Biochemist: The target is a group-specific protein from the Bacillus cereus group.

Target sequence: MEMTISMELAEKALTEEELQNLKTIYDKVEAYKEKLKLKKGDKLKRKRDGKIFTYVDRAPYGFNNAYVEELEHYVHLSDFEKVITD

Starting binder sequence: SKNLTPEEKAEREKVKQEVLAEFKRDSKKLLKKLKKLKKKGMSKKKLRRKQAKIFRKIQDKMGKKAGDNESAIAGLDALIKIVLDLIEAIIEN

Here is the predicted structure of the unmutated complex.
């Protein structure tokens, strides 16, 4: 289910405290989305054996596969997990 | 998603089926080529590099044809996973 909020209506309907809470929630979600984004050099762990690979570039048009350095070819990302540092 | 008319839904389904069929044909040609090159003794490294270039071009073409058709992109992605597994099997076995 997709949820959309009009900021124009939210500003009219919500208290200042409620608007600040909404902004905090929005910022937390956006920060989490940023952690999930793959960037060149990120590490990917292959689910079946735990081996670590280096993400180079994602396939175009939203296809869920990427080129990895160690294999010099594409792998489907459903078989991998992003290694999140921090 | 967008609210599509019945005519727009039918056109998107038509494009989906055409793109999936073309992807299957292109992928079959690629798999056949890889088997032939492996039989001739091409190294795993060269096979990986060659198929990666060709497969990227296939993905570029199919993505352009699918455009913003999310259903076509999803169907292509499912087939891409299968083809990538088959490519790996040919190269490694």
């Amino acid at each position: 289910m997709e949820m959309t909020i009009s900021m124009e209506l939210a500003e009219k309907a919500l208290t200042e405290e409620e608007l600040q809470n909404l902004k905090t929630i929005y910022d937390k979600v956006e920060a989490y989305k940023e952690k999930l984004k793959l960037k060149k050099g990120d590490k990917l762990k292959r689910k079946r054996d735990g081996k670590i690979f280096t993400y180079v570039d994602r396939a175009p048009y939203g296809f869920n596969n990427a080129y990895v350095e160690e294999l010099e070819h594409y792998v489907h990302l459903s078989d991998f997990e992003k290694v999140i540092t921090d | 998603s967008k609210n599509l008319t019945p005519e727009e839904k039918a056109e998107r389904e038509k494009v989906k089926q055409e793109v999936l069929a073309e992807f299957k044909r292109d992928s079959k040609k690629l798999l056949k080529k890889l088997k032939k090159l492996k039989k001739k003794g091409m190294s795993k490294k060269k096979l990986r590099r060659k198929q990666a270039k060709i497969f990227r071009k296939i993905q570029d073409k199919m993505g352009k044809k699918a455009g913003d058709n999310e259903s076509a992109i999803a169907g292509l992605d499912a087939l891409i996973k299968i083809v990538l597994d088959l490519i790996e099997a040919i190269i490694e076995n």

Effects on binding are estimated from computed structures, and none has been tested experimentally. What happens in the first trial, with tryptophan in place of Ile80 in the binder's third helix?

Structural biologist: Predicted binding is greatly reduced. Ile80 rests against the target's Phe63, whereas the tryptophan variant has no reliable placement on the target. The bulky indole probably cannot fit the space that isoleucine fills.

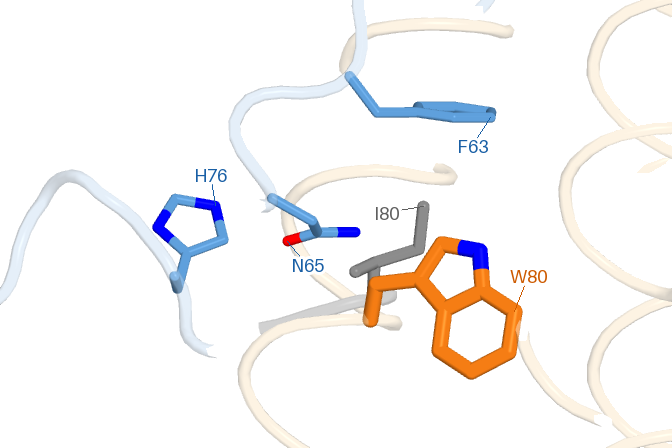
Tryptophan in place of binder Ile80 near target Phe63, Asn65 and His76, with the old side chain gray, the new one orange and target residues blue. Each close-up shows one of several predicted models, with close polar atoms joined by dashes; the text counts only contacts that most of the models share.

Biochemist: What about tyrosine in place of the binder's Arg48, methionine in place of Asp60 and glutamate in place of Asp77, all together?

Structural biologist: Predicted affinity increases, making this the best design so far. In the second helix, Tyr48 lies against target His73 without arginine's hydrogen bond, and Met60 settles onto target Pro60, which aspartate only grazed. In the third, Glu77 keeps the hydrogen bond to the target's Asn64 backbone and trades contact with His76 for Phe63. Binder Leu84 loses touch with target Val75. Better nonpolar packing may explain the gain, but no single edit can be credited.

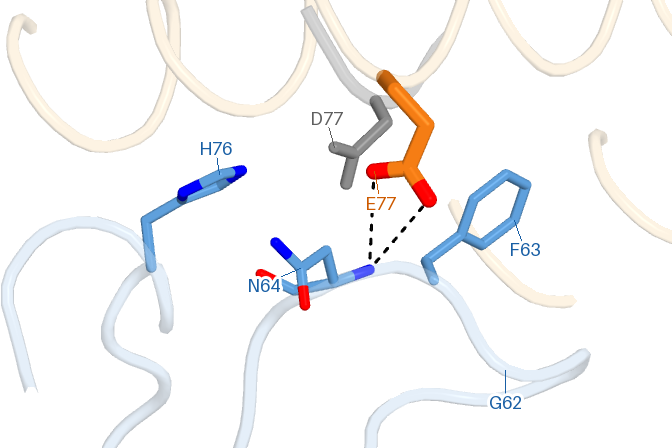
Glutamate in place of binder Asp77, with target Phe63, Asn64 and His76.

Biochemist: With those three carried forward, how does aspartate fare in place of Leu84, in the binder's third helix?

Structural biologist: It is predicted to be strongly deleterious. Leucine nestles among target Asn65, Tyr74 and His76, and with aspartate no dependable complex emerges. A short, charged side chain would lose that packing and be costly to shield from water.

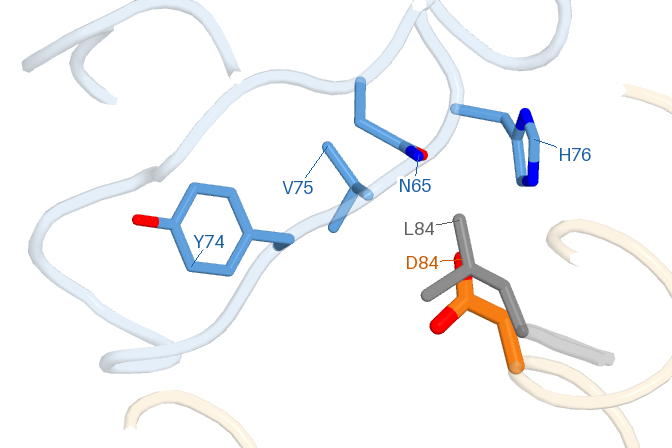
Aspartate in place of binder Leu84, with target Asn65, Tyr74, Val75 and His76.

Biochemist: And the opposite charge, arginine in place of Leu84?

Structural biologist: Predicted affinity decreases sharply, and the binder's position is again uncertain. Since both charges fare badly, this patch appears to need a hydrophobic side chain of about leucine's size.

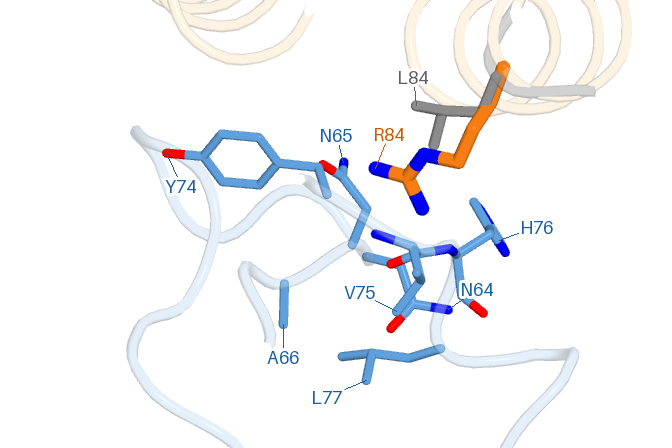
Arginine in place of binder Leu84, overlaid on the earlier design's pose near target Asn65, Tyr74 and His76.

Biochemist: What does glutamine do in place of the binder's Glu77?

Structural biologist: It is predicted to impair binding severely. Glutamine still touches target Phe63, and its backbone hydrogen-bonds to His76, but both the packing and the hydrogen bond with Asn64 disappear. Binder Arg49 also stops packing against target Glu72. The two side chains are nearly the same shape, so the charged carboxylate, a stronger hydrogen-bond acceptor, probably matters.

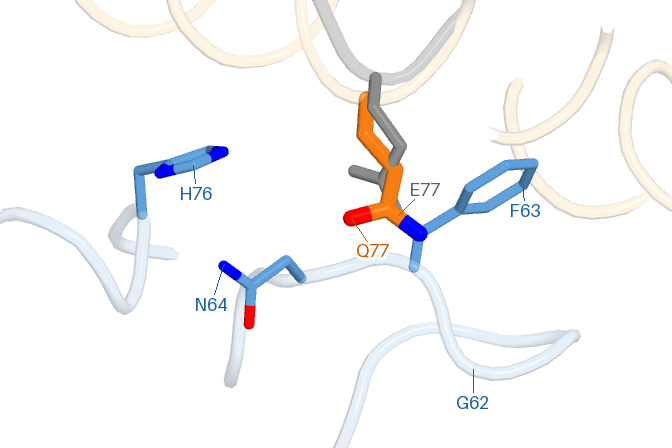
Glutamine in place of binder Glu77, with target Phe63, Asn64 and His76.

Biochemist: Suppose the binder has tryptophan in place of Tyr48.

Structural biologist: Predicted binding is reduced. Either ring lies against target His73, though with tryptophan the neighboring binder Arg49 no longer packs against target Glu72. The larger ring may disturb its surroundings, but the contacts offer little further explanation.

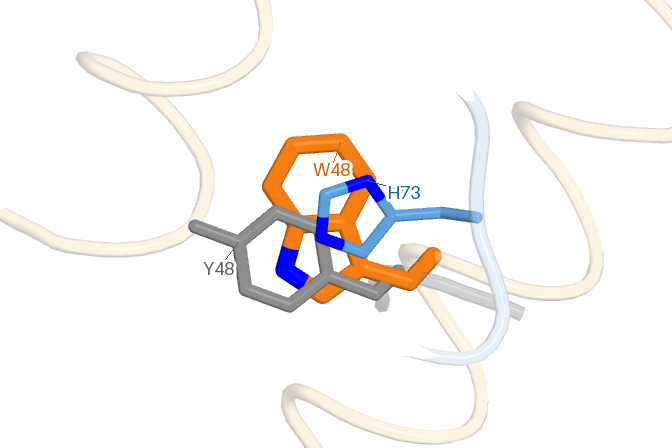
Tryptophan in place of binder Tyr48, beside target His73.

Biochemist: Next the binder takes glutamate in place of Gln51, glutamate in place of Ile73 and alanine in place of Lys81. What follows?

Structural biologist: The combination is computed to be highly unfavorable, with no trustworthy binding arrangement. Beforehand, Gln51 only brushes target His73, Ile73 leans on target Phe63, and Lys81 lies along target His76 while forming a salt bridge with Asp79. Putting charge beside an aromatic ring or removing that bridge could each hurt, but their effects cannot be separated.

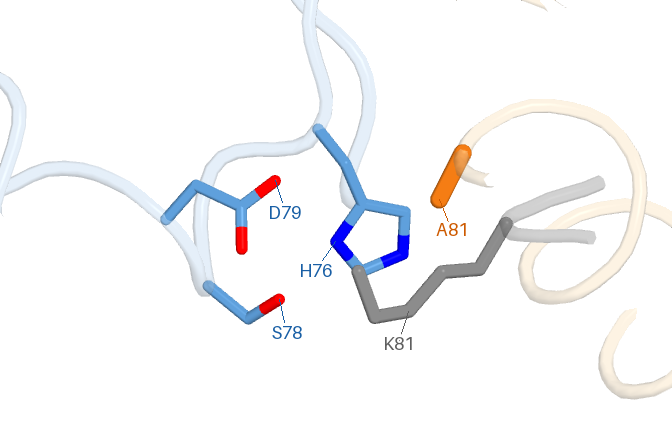
Alanine in place of binder Lys81, with target His76, Ser78 and Asp79.

Biochemist: How about glutamate in place of Lys64, in the binder's second helix?

Structural biologist: That edit is predicted to be neutral, and it is not kept. Both side chains rest on target Tyr61, which suggests that this contact cares little about the sign of the charge.

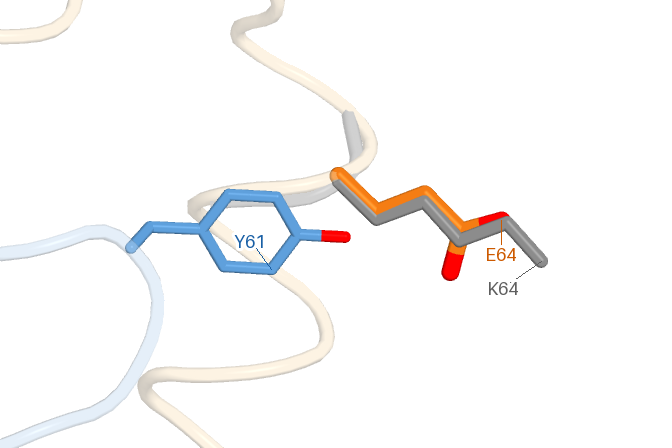
Glutamate in place of binder Lys64, beside target Tyr61.

Biochemist: And next door in the binder, arginine in place of Gly63?

Structural biologist: Predicted affinity decreases steeply. Glycine makes only glancing contact with target Tyr61 and Phe63, and the arginine variant finds no convincing fit. Having no side chain may be what lets the helix approach this target loop so closely.

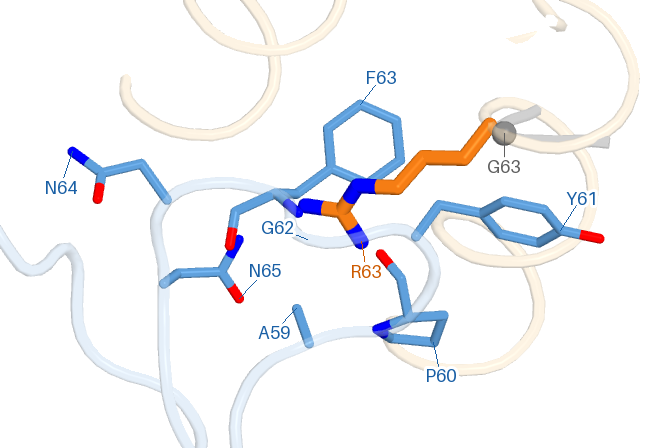
Arginine in place of binder Gly63, overlaid on the earlier design's pose near target Pro60, Tyr61 and Phe63.

Biochemist: What comes of aspartate in place of the binder's Tyr48, aspartate in place of Gln51 and arginine in place of Lys64?

Structural biologist: Predicted binding is essentially unchanged, so the best design so far stands. Asp48 contacts target Glu72 instead of His73, while Asp51 packs against His73 and hydrogen-bonds to it. Arg64 stays on target Tyr61. Binder Lys45, Ala52 and Gln59 gain packing with target Glu72, Tyr67 and Pro60, respectively. These gains may merely offset the loss of the tyrosine ring.

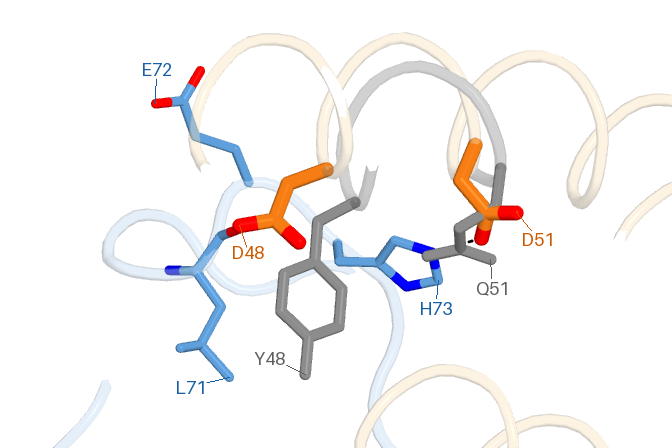
Aspartates in place of binder Tyr48 and Gln51, with target Leu71, Glu72 and His73.

Biochemist: What about proline in place of the binder's Gly63?

Structural biologist: It is computed to be very unfavorable. Glycine's close approach to target Tyr61 and Phe63 gives way to an uncertain placement of the whole binder. Like arginine, proline adds bulk where space seems scarce, and it may also distort the helix because it cannot donate a backbone hydrogen bond.

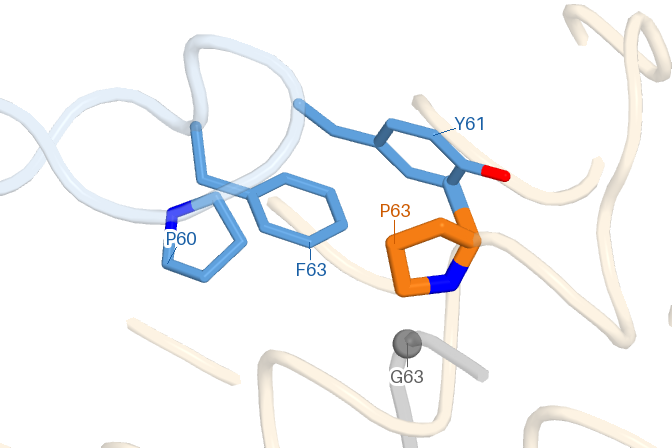
Proline in place of binder Gly63, with target Pro60, Tyr61 and Phe63.

Biochemist: How does tyrosine do in place of Arg49, in the binder's second helix?

Structural biologist: The edit is predicted to be deleterious. Arginine lies against target Glu72 and forms a salt bridge with it, while tyrosine makes no lasting contact with the target. Losing the charge pair is the likely cause.

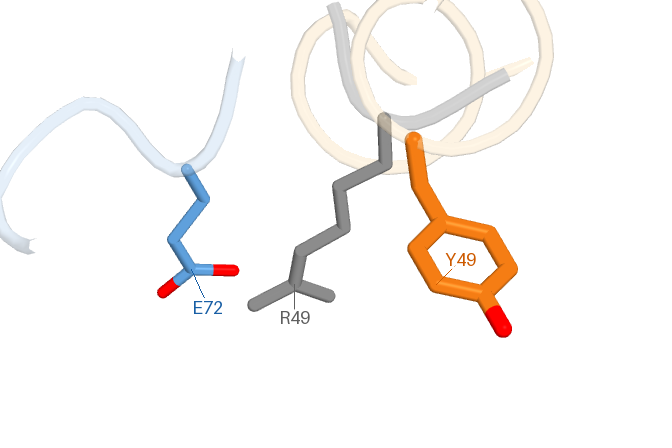
Tyrosine in place of binder Arg49, near target Glu72.

Biochemist: Now take phenylalanine in place of the binder's Tyr48, aspartate in place of Lys64 and isoleucine in place of Leu76.

Structural biologist: Together they are predicted to be neutral, and none is carried forward. Phe48 keeps the packing on target His73, and Ile76 keeps that on target Phe63. Asp64 stays against target Tyr61 and adds a hydrogen bond, while binder Ile80 gains contact with target Asn65. Tyrosine's hydroxyl looks dispensable here, although opposing effects could be canceling.

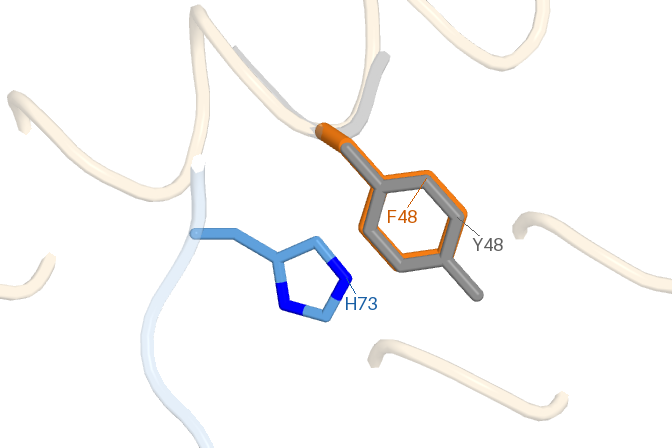
Phenylalanine in place of binder Tyr48, beside target His73.

Biochemist: What happens with leucine in place of the binder's Ala52, glutamate in place of Gln59 and glutamine in place of Glu77?

Structural biologist: Predicted binding is drastically reduced, and the complex cannot be modeled with confidence. Ala52 normally sits against target His73 and Tyr74, where leucine might be crowded. Gln59 touches target Phe63 and hydrogen-bonds to Asn65, an interaction glutamate might disturb. However, glutamine at binder position 77 already loses the target Asn64 contacts and carries a large penalty alone, so the other edits cannot be judged.

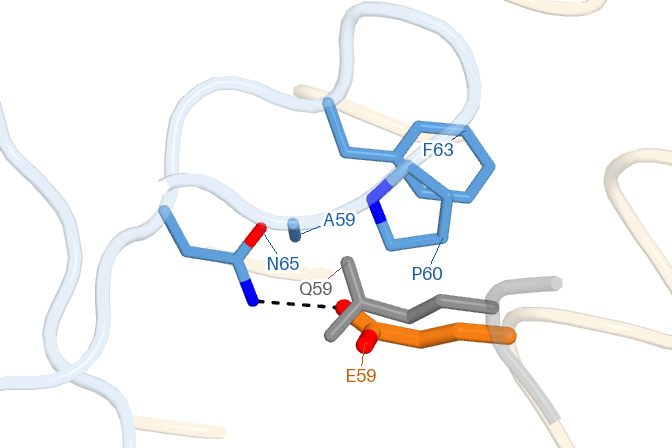
Glutamate in place of binder Gln59, with target Pro60, Phe63 and Asn65.

Biochemist: And serine in place of Gln51, in the binder's second helix?

Structural biologist: This is predicted to improve binding, and it becomes the best design so far. Where glutamine hardly reaches target His73, serine hydrogen-bonds to it. Binder Tyr48, Gln59 and Ile87 gain contacts with target Leu71, Pro60 and His73, respectively, while binder Lys64 leaves target Tyr61. A short polar side chain seems well placed for this histidine, consistent with the bond aspartate makes from the same position.

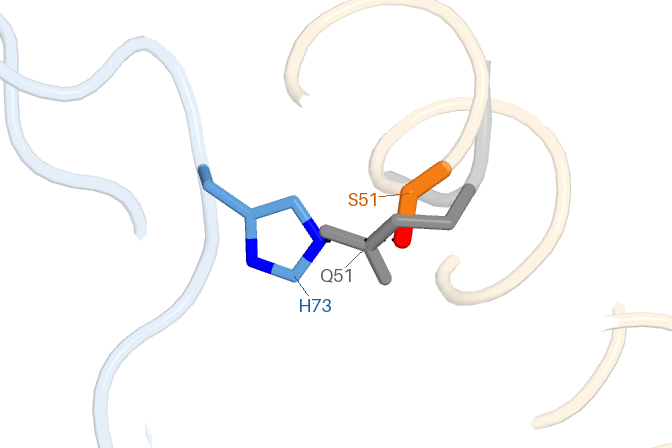
Serine in place of binder Gln51, beside target His73.

Biochemist: With Ser51 retained, what does isoleucine do in place of the binder's Glu77?

Structural biologist: Predicted affinity decreases greatly, and no reliable pose remains. Glutamate packs against target Phe63 and Asn64 and hydrogen-bonds to the Asn64 backbone. Isoleucine's hydrocarbon side chain cannot make that bond, which probably accounts for much of the loss.

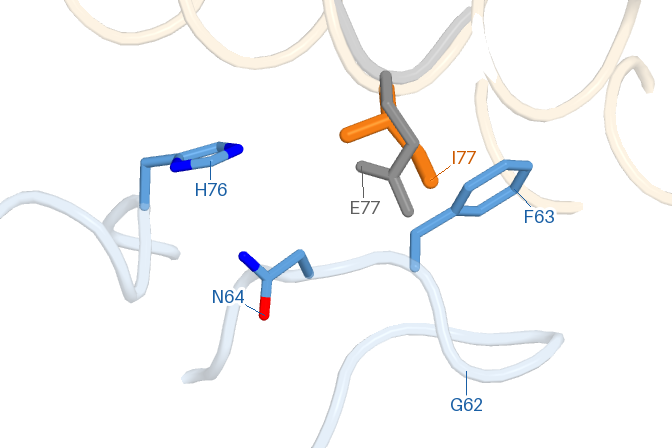
Isoleucine in place of binder Glu77, overlaid on the earlier design's pose near target Phe63, Asn64 and His76.

Biochemist: And leucine in place of Glu77?

Structural biologist: It is computed to be strongly unfavorable. Leucine still touches target Asn64 but loses the hydrogen bond and the contact with Phe63. Binder Arg56 gains a hydrogen bond to target Tyr74, apparently too little to compensate.

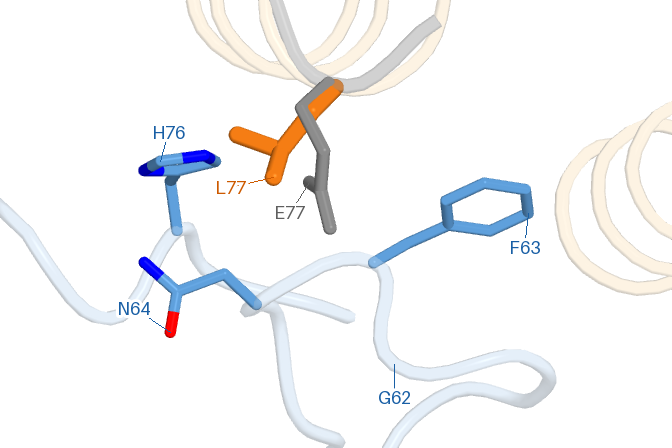
Leucine in place of binder Glu77, with target Phe63, Asn64 and His76.

Biochemist: What about serine in place of Glu77?

Structural biologist: Serine is predicted to impair binding substantially. It touches target Phe63 and hydrogen-bonds to that residue's backbone and to His76, but it misses Asn64. Binder Arg56 and Gln59 both lose their packing on target Pro60. Other hydrogen bonds seem unable to replace a carboxylate bound to the Asn64 backbone.

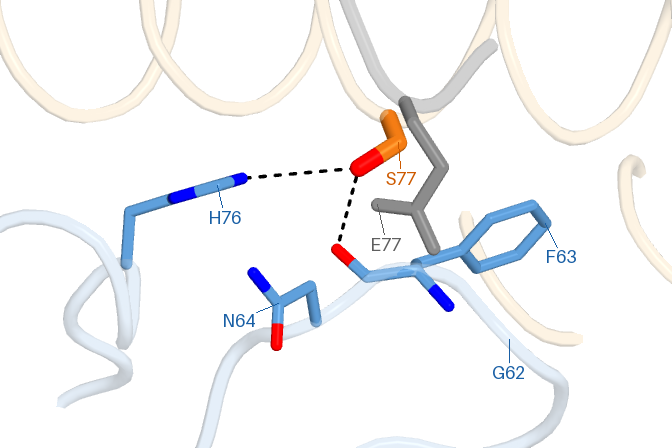
Serine in place of binder Glu77, with target Phe63, Asn64 and His76.

Biochemist: Which design is best overall?

Structural biologist: The one with tyrosine in place of Arg48, serine in place of Gln51, methionine in place of Asp60 and glutamate in place of Asp77. Its predicted binding is greatly improved over the start, and its interface is modeled with confidence.

Its sequence is: SKNLTPEEKAEREKVKQEVLAEFKRDSKKLLKKLKKLKKKGMSKKKLYRKSAKIFRKIQMKMGKKAGDNESAIAGLEALIKIVLDLIEAIIEN

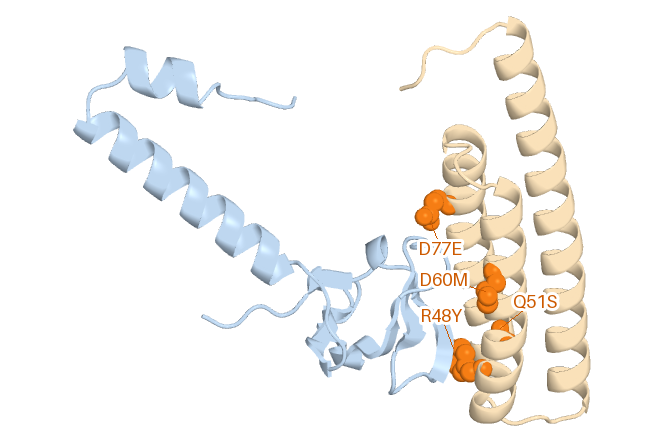
The whole final complex, with the target pale blue, the binder pale orange and side chains that differ from the start as orange spheres.

Biochemist: So what does this target want from a binder?

Structural biologist: The predictions favor hydrophobic packing from two helices, supported by precisely placed polar groups. Binder Leu76 and Ile80 cover target Phe63, Leu84 sits among target Asn65, Tyr74, Val75 and His76, and Met60 and Arg56 lie against target Pro60. Binder position 77 favors a carboxylate that reaches the target's Asn64 backbone, while Gln59 hydrogen-bonds to target Asn65.

Around target His73, the preferred binder has a modest aromatic ring at 48 and a small hydrogen-bonding side chain at 51, with Ala52 and Ile87 close by. Positive charge at binder position 49 suits target Glu72. Binder Lys45, Lys81 and Glu88 form further salt bridges with target Glu72, Asp79 and Arg48, respectively, though no trial isolates their worth. Binder position 64 appears to accept either charge.

The predictions argue against tryptophan at binder positions 48 and 80, charge at 84, uncharged replacements at 77, giving up the salt bridge from Arg49, and adding bulk at Gly63.